# Minibinder design against a predicted Desulfoluna aconitase subunit

The target was predicted aconitase subunit 2 from Desulfoluna, possibly a single domain of it. The site was mostly helical and largely hydrophobic, with some strand and loop residues.

Target sequence: MNIKGHTIKDGCVEGEALVLTMPFSFLGDFDLTTGRINDLHDQAGASISGKILVFPSGRGSTTGALIGFYACLFKTGPLGMIVREAEPVIAITAVMNNIPMMDRLDIDPLAVIRTGDWVRLDASNRVVAVEKKMALREAG

Starting 66-residue minibinder: MTESEMRVEYIERMVETLEDWLEKDDPKLEEAKNLVKENKEDVEKFKSVQDELMEITVEYFRKYYQ

The two are predicted to dock like this:
Amino acid sequence: MNIKGHTIKDGCVEGEALVLTMPFSFLGDFDLTTGRINDLHDQAGASISGKILVFPSGRGSTTGALIGFYACLFKTGPLGMIVREAEPVIAITAVMNNIPMMDRLDIDPLAVIRTGDWVRLDASNRVVAVEKKMALREAG
Amino acid sequence: MTESEMRVEYIERMVETLEDWLEKDDPKLEEAKNLVKENKEDVEKFKSVQDELMEITVEYFRKYYQ
């Protein structure tokens, strides 16, 4: 499945998706040293490190941008980010740290991407390719 | 790497980001560079410098990013 959208920060990465259903900030929603989600989301305790992080929006926390920068220095940050619509602070965080990022996809990413799906985030060409891990049915 | 070194790298990266976005003679870019120049040796001002740099950067993003 290929989905078009808008580029916040160019780059092409691919990896396993981690989907959060609530707004995300590097401050308060994540532990900098472990890379794990702090929250009561269905993904509490899951690592964002090396993942394509999918979430509805940032929280606009300017301290979150500093912690996001530290996450990149500590190698605990995400490989890429996909959001419904980026607010300025999370977008600036992606740009400053060269984290490929897209928003405003033609199909809501939270409706079609599930945690564990393999995602190719090609922000340079404005396309998200989703490979569903549980394309059931069949097979044996 | 120390916390102080990481904070210096962060504010330098913010200025570099603004340099990529703004015209070389943009008063907001000059303001950002002066904030760093005047305060980079003052650990106690680091938080306020970071916040002010982010405000400049957000203002640009809201004006020019659709």

All structures and effects on binding described here were computed rather than measured. Each round mutated the binder, starting from the best design so far.

1. Met6Ile+Gln66Ser. Met6, in helix 1, lay against target Tyr70, Leu73 and Phe74, and the backbone of terminal Gln66 hydrogen-bonded to target Arg104. The predicted interaction with the target suffered. Ile6 traded target Phe74 for Phe69, Ser66 made no lasting contact, and binder Glu3 lost its hydrogen bond to target Tyr70. These losses may have outweighed a new bond from binder Asp51 to target Thr62.

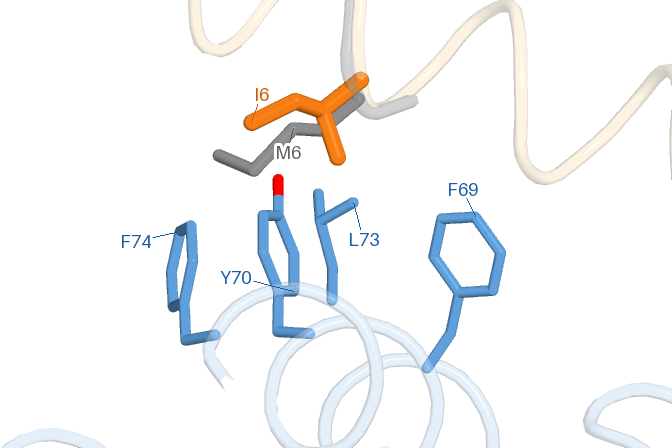
Met6Ile beside target Phe69, Tyr70, Leu73 and Phe74, with the old side chain gray, the new one orange and target residues blue. Each close-up shows one of several predicted models, with close polar atoms joined by dashes; the text goes by what most predictions agree on, which may be fewer bonds.

2. Thr17Val+Glu41Tyr. Thr17, in helix 1, touched target Met96, while loop residue Glu41 had no regular partner. With both mutations in place, predicted binding was stronger than for the starting design, and they were carried forward. Val17 reached target Val95 as well as Met96, and binder Met54 gained target Val89. Replacing a hydroxyl with a methyl plausibly suited this nonpolar patch, although Tyr41 could have contributed without touching the target.

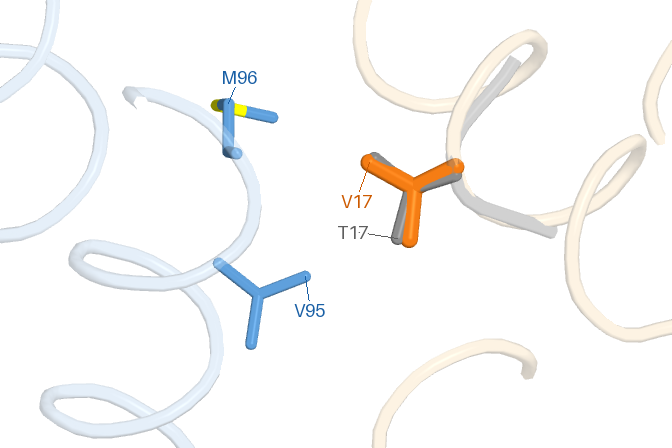
Thr17Val beside target Val95 and Met96.

3. Phe46Leu+Phe61Leu. In helix 3, Phe46 rested on target Leu66, and Phe61 on target Pro88, Ala91 and Ile92. The variant was expected to bind far more weakly than the best design so far. It could not be placed reliably on the target, so its contacts were unknown. One or both rings may have filled space that leucine could not.

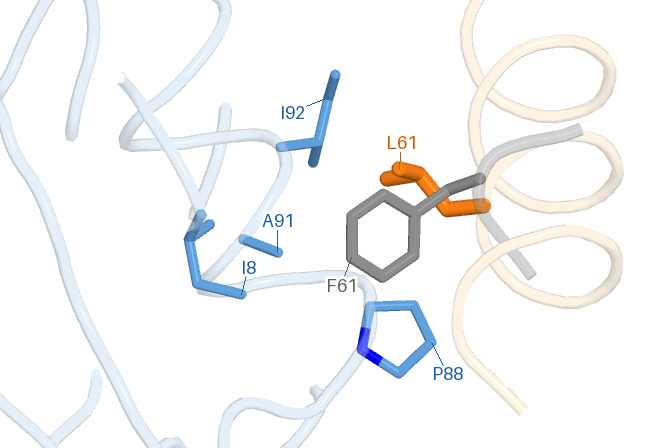
Phe61Leu with target Ile8, Pro88, Ala91 and Ile92.

4. Tyr10Phe+Gln50Asp. Tyr10, in helix 1, sat among target Ala65, Leu66, Phe69 and Met96, and Gln50, in helix 3, hydrogen-bonded to the backbone of target Thr62. Affinity was estimated to be lower than that of the best design so far. Phe10 kept the same neighbours, but Asp50 only grazed target Thr62 and Leu66, and binder Phe46 left target Leu66. The lost hydrogen bond, the missing hydroxyl or both could have been responsible.

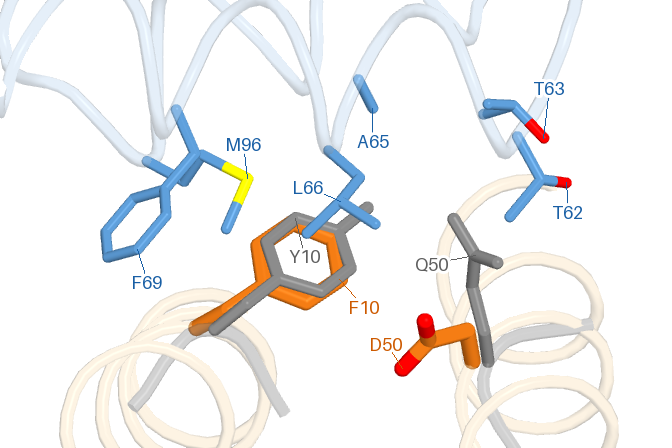
Tyr10Phe+Gln50Asp with target Thr62, Ala65, Leu66, Phe69 and Met96.

5. Lys47Asn+Tyr65Phe. Lys47, in helix 3, brushed target Thr62 and Thr63, and Tyr65, in the tail, brushed target Ile8. Modelled recognition of the target was about equal to that of the best design so far, and the pair was not kept. Asn47 made no lasting contact, while Phe65 skimmed target Thr7, Ile8 and Arg104. Both positions seemed peripheral.

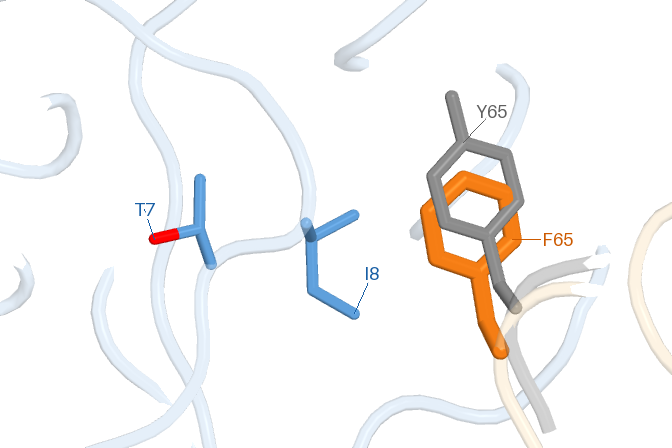
Tyr65Phe near target Thr7 and Ile8.

6. Tyr10Ile+Arg62Lys. Tyr10 occupied the patch around target Leu66 and Phe69, and Arg62, in helix 3, leaned on target Pro88. The computed interaction suffered greatly. No dependable bound arrangement emerged. Short, branched isoleucine may have been a poor substitute for the ring, though its effect could not be separated from the lysine's.

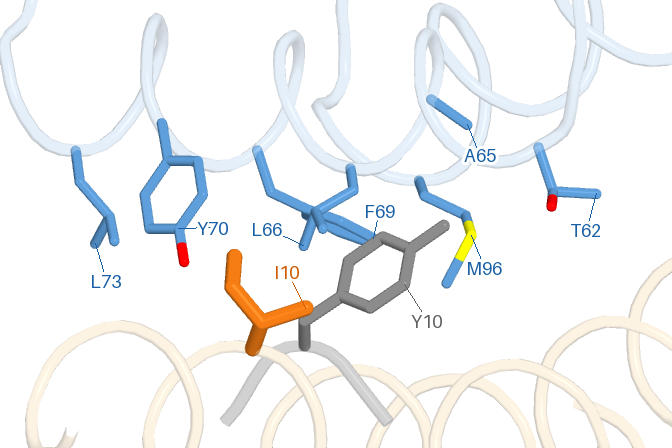
Tyr10Ile among target Ala65, Leu66, Phe69 and Met96.

7. Tyr10Phe+Val58Asp. Tyr10 met target Ala65, Leu66, Phe69 and Met96, and Val58, in helix 3, met target Pro88 and Ile92. With this pair in place, predicted binding was much weaker than for the best design so far. Phe10 held its contacts, but Asp58 kept only target Pro88, and binder Phe46, Phe61 and Arg62 all lost contacts. A carboxylate on this hydrophobic surface was probably costly to strip of water.

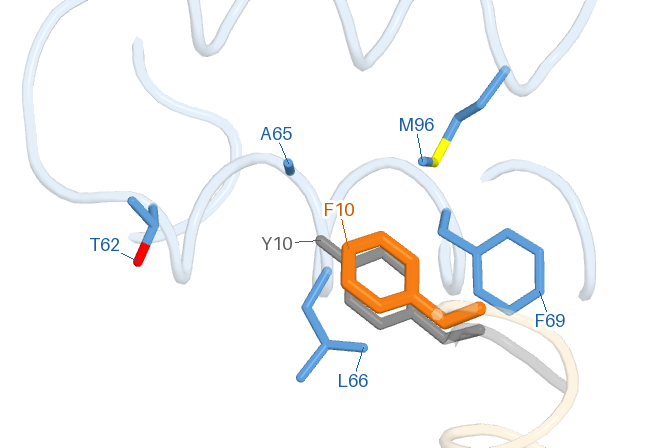
Tyr10Phe among target Ala65, Leu66, Phe69 and Met96.

8. Arg7Pro+Tyr10Phe. Arg7, in helix 1, just reached target Tyr70, and Tyr10 sat in the patch around target Leu66. The variant was expected to bind far more weakly than the best design so far. Both new residues kept their predecessors' contacts, yet binder Met6, Phe46 and Phe61 lost target Leu73, Leu66 and Ile92, respectively. Proline, which lacks a backbone amide hydrogen, may have distorted the helix.

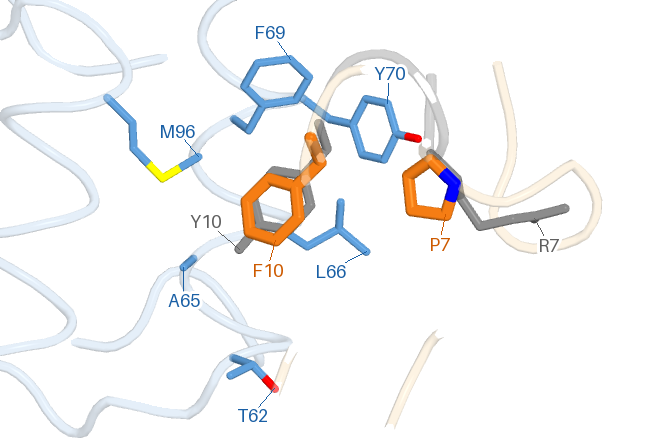
Arg7Pro+Tyr10Phe with target Leu66, Phe69, Tyr70 and Met96.

9. Met6Leu+Tyr10Phe. Met6 spanned target Tyr70, Leu73 and Phe74, a helical turn from where Tyr10 met target Leu66 and Phe69. Estimated affinity was far lower than that of the best design so far. Leu6 retained only target Tyr70, suggesting that it lacked methionine's reach. As in the earlier Phe10 variants, binder Phe46 came off target Leu66.

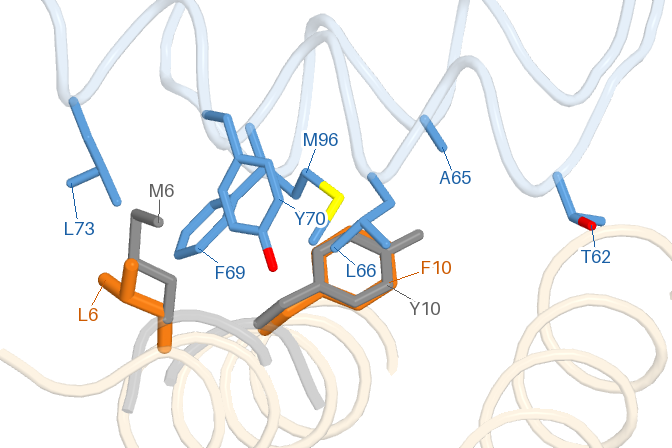
Met6Leu+Tyr10Phe with target Leu66, Phe69, Tyr70 and Leu73.

10. Glu9Pro+Arg13Gly. Both helix 1 residues lay against target Phe69, and Arg13 also covered target Met96. Predicted recognition was much poorer than in the best design so far. Pro9 merely skimmed target Phe69, as Gly13 did target Met96. Lost side-chain surface probably combined with the low helix propensity of proline and glycine.

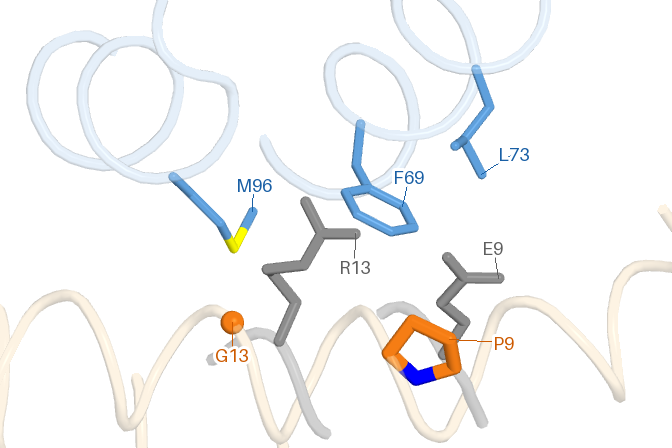
Glu9Pro+Arg13Gly near target Phe69, Leu73 and Met96.

11. Asp51Tyr+Phe61Ile. Asp51, in helix 3, hydrogen-bonded to target Thr62, and Phe61 covered target Pro88, Ala91 and Ile92. The modelled interaction suffered. Tyr51 touched target Thr62 without the hydrogen bond, and Ile61 kept the ring's partners. The missing bond or the smaller surface of isoleucine could have accounted for the decline.

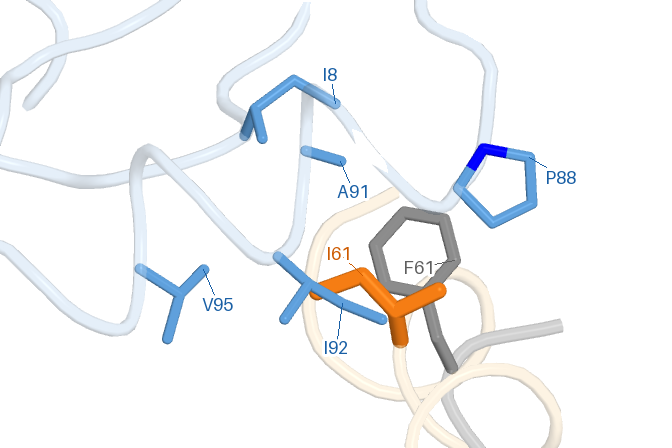
Phe61Ile with target Pro88, Ala91 and Ile92.

12. Met6Tyr+Trp21Tyr. Met6 contacted target Tyr70, Leu73 and Phe74, while Trp21, farther along helix 1, contacted target Val95. With both tyrosines in place, computed binding was far weaker than for the best design so far. Tyr6 missed target Phe74, Tyr21 stayed on target Val95, and binder Met54 lost target Val89. These modest changes did not explain so large a drop.

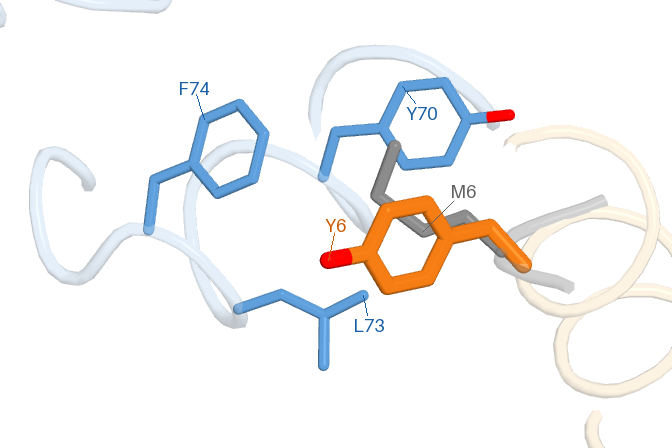
Met6Tyr beside target Tyr70, Leu73 and Phe74.

13. Met54Ala+Gln66Glu. Met54, in helix 3, bridged target Thr62, Val89 and Ile92, and Gln66 lightly touched target Arg104. The variant was expected to bind much more weakly than the best design so far. Ala54 reached only target Thr62, Glu66 formed no lasting salt bridge, and binder Phe46 and Phe61 lost contacts. Truncating methionine probably left a gap in the interface.

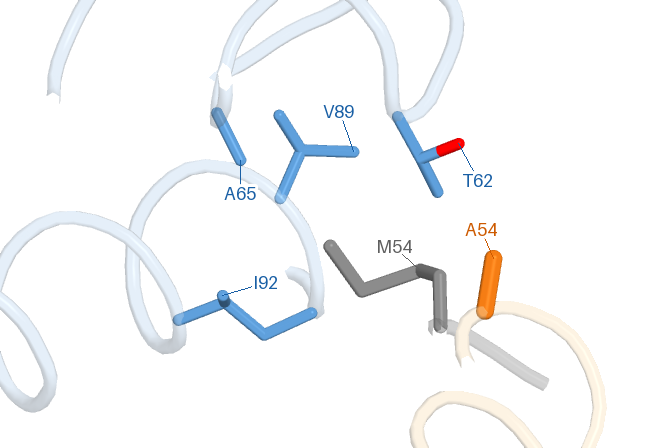
Met54Ala with target Thr62, Ala65, Val89 and Ile92.

14. Glu9Met+Gln50His. Glu9 lay on target Phe69, and Gln50 hydrogen-bonded to the backbone of target Thr62. Affinity was estimated to be higher than that of the best design so far, and both mutations were kept. Met9 and His50 rested against the same partners, without that bond, while binder Arg13 gained one to the backbone of target Val95. Methionine plausibly suited an aromatic neighbour better than glutamate did, but neither mutation was tried alone.

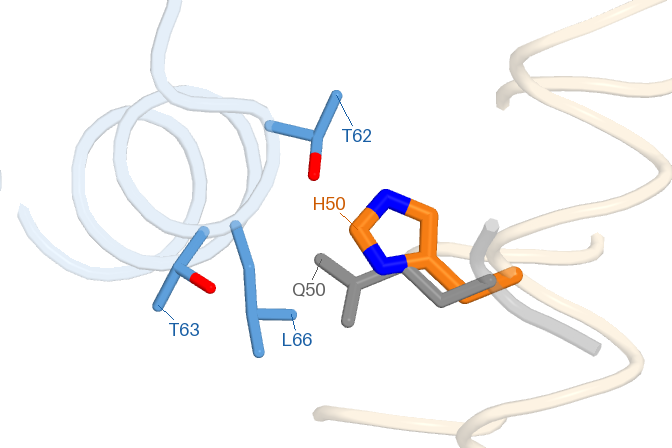
Gln50His near target Thr62, Thr63 and Leu66.

15. Met6Phe+Tyr65Asn. Met6 still touched target Tyr70, Leu73 and Phe74, and Tyr65 grazed target Arg104. Predicted recognition was poorer than in the best design so far. Phe6 gained target Leu66 and Phe69 but lost Phe74, and Asn65 remained marginal. Every replacement for Met6 had given up target Phe74, suggesting that this contact mattered.

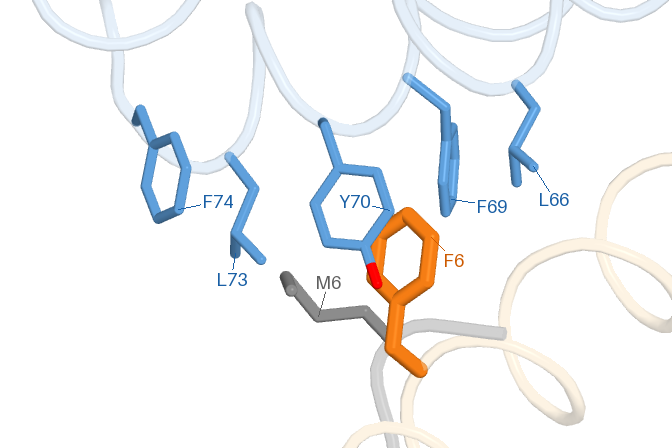
Met6Phe among target Leu66, Phe69, Tyr70, Leu73 and Phe74.

16. Phe61Pro+Arg62Trp. Both residues sat against target Pro88, and Phe61 also met target Ala91. The predicted interaction suffered. Neither new residue held a contact with the target, perhaps because proline frayed the end of helix 3.

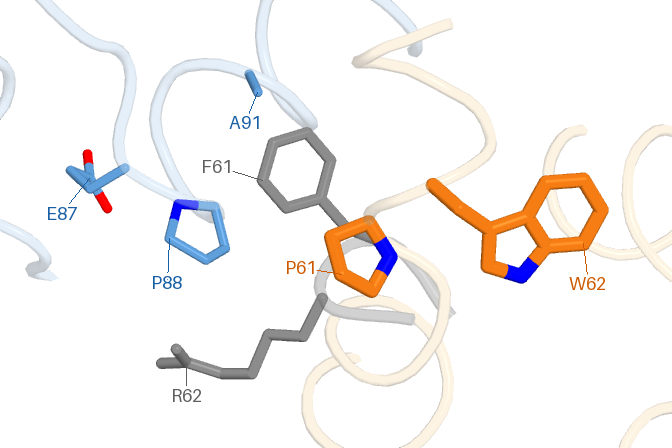
Phe61Pro+Arg62Trp near target Glu87, Pro88 and Ala91.

17. Thr57Ala+Val58Ile. In helix 3, Thr57 touched target Ile92, and Val58 touched target Pro88 and Ile92. With this pair in place, predicted binding was stronger than for the best design so far, and both were kept. Ala57 retained target Ile92, and Ile58 only target Pro88. Binder His50 gained a hydrogen bond to target Thr62, and binder Met54 reached target Ala65. The helix may have settled more favorably, possibly helped by alanine's high helix propensity.

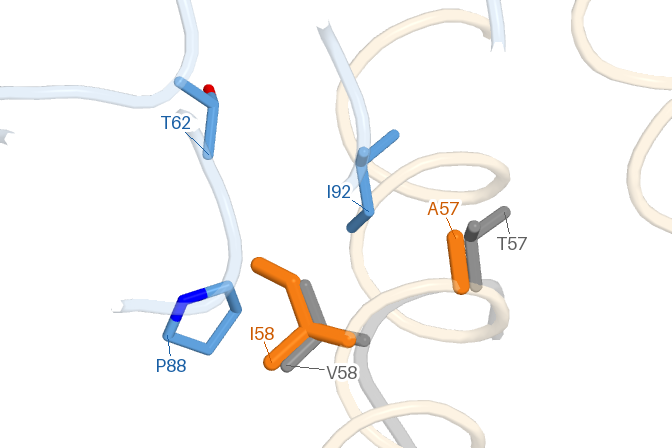
Thr57Ala+Val58Ile with target Thr62, Pro88 and Ile92.

The best design overall came from round 17 and carried Glu9Met+Thr17Val+Glu41Tyr+Gln50His+Thr57Ala+Val58Ile. It was predicted to bind far better than the starting design, with a confidently modelled interface.

Final sequence: MTESEMRVMYIERMVEVLEDWLEKDDPKLEEAKNLVKENKYDVEKFKSVHDELMEIAIEYFRKYYQ

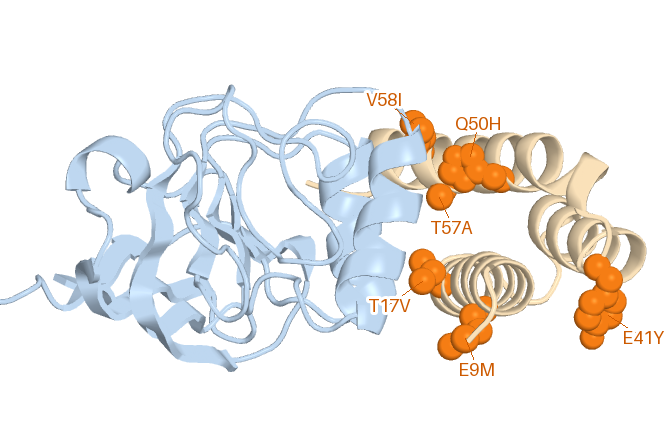
The final complex, with the target pale blue, the binder pale orange and side chains that differ from the start as orange spheres.

The predictions favored a largely hydrophobic binder face on helices 1 and 3, though paired mutations left individual preferences as inferences. On helix 1, they favored long, flexible Met6 reaching target Phe74, Tyr10 between target Leu66 and Met96, and nonpolar Met9 and Val17 against target Phe69 and Val95, respectively. Binder Arg13 added hydrogen bonds to the backbone of target Val95 and Met96, a patch also covered by binder Met14 and Trp21.

On helix 3, they favored aromatic Phe46 and Phe61, a hydrogen-bonding side chain at position 50 facing target Thr62, long Met54 and small Ala57 against target Ile92, and aliphatic Ile58 on target Pro88. They disfavored variants with proline or glycine in these helices, a negative charge at position 58, a truncated side chain at position 54, or any tested replacement of binder Met6, Tyr10 or Phe61.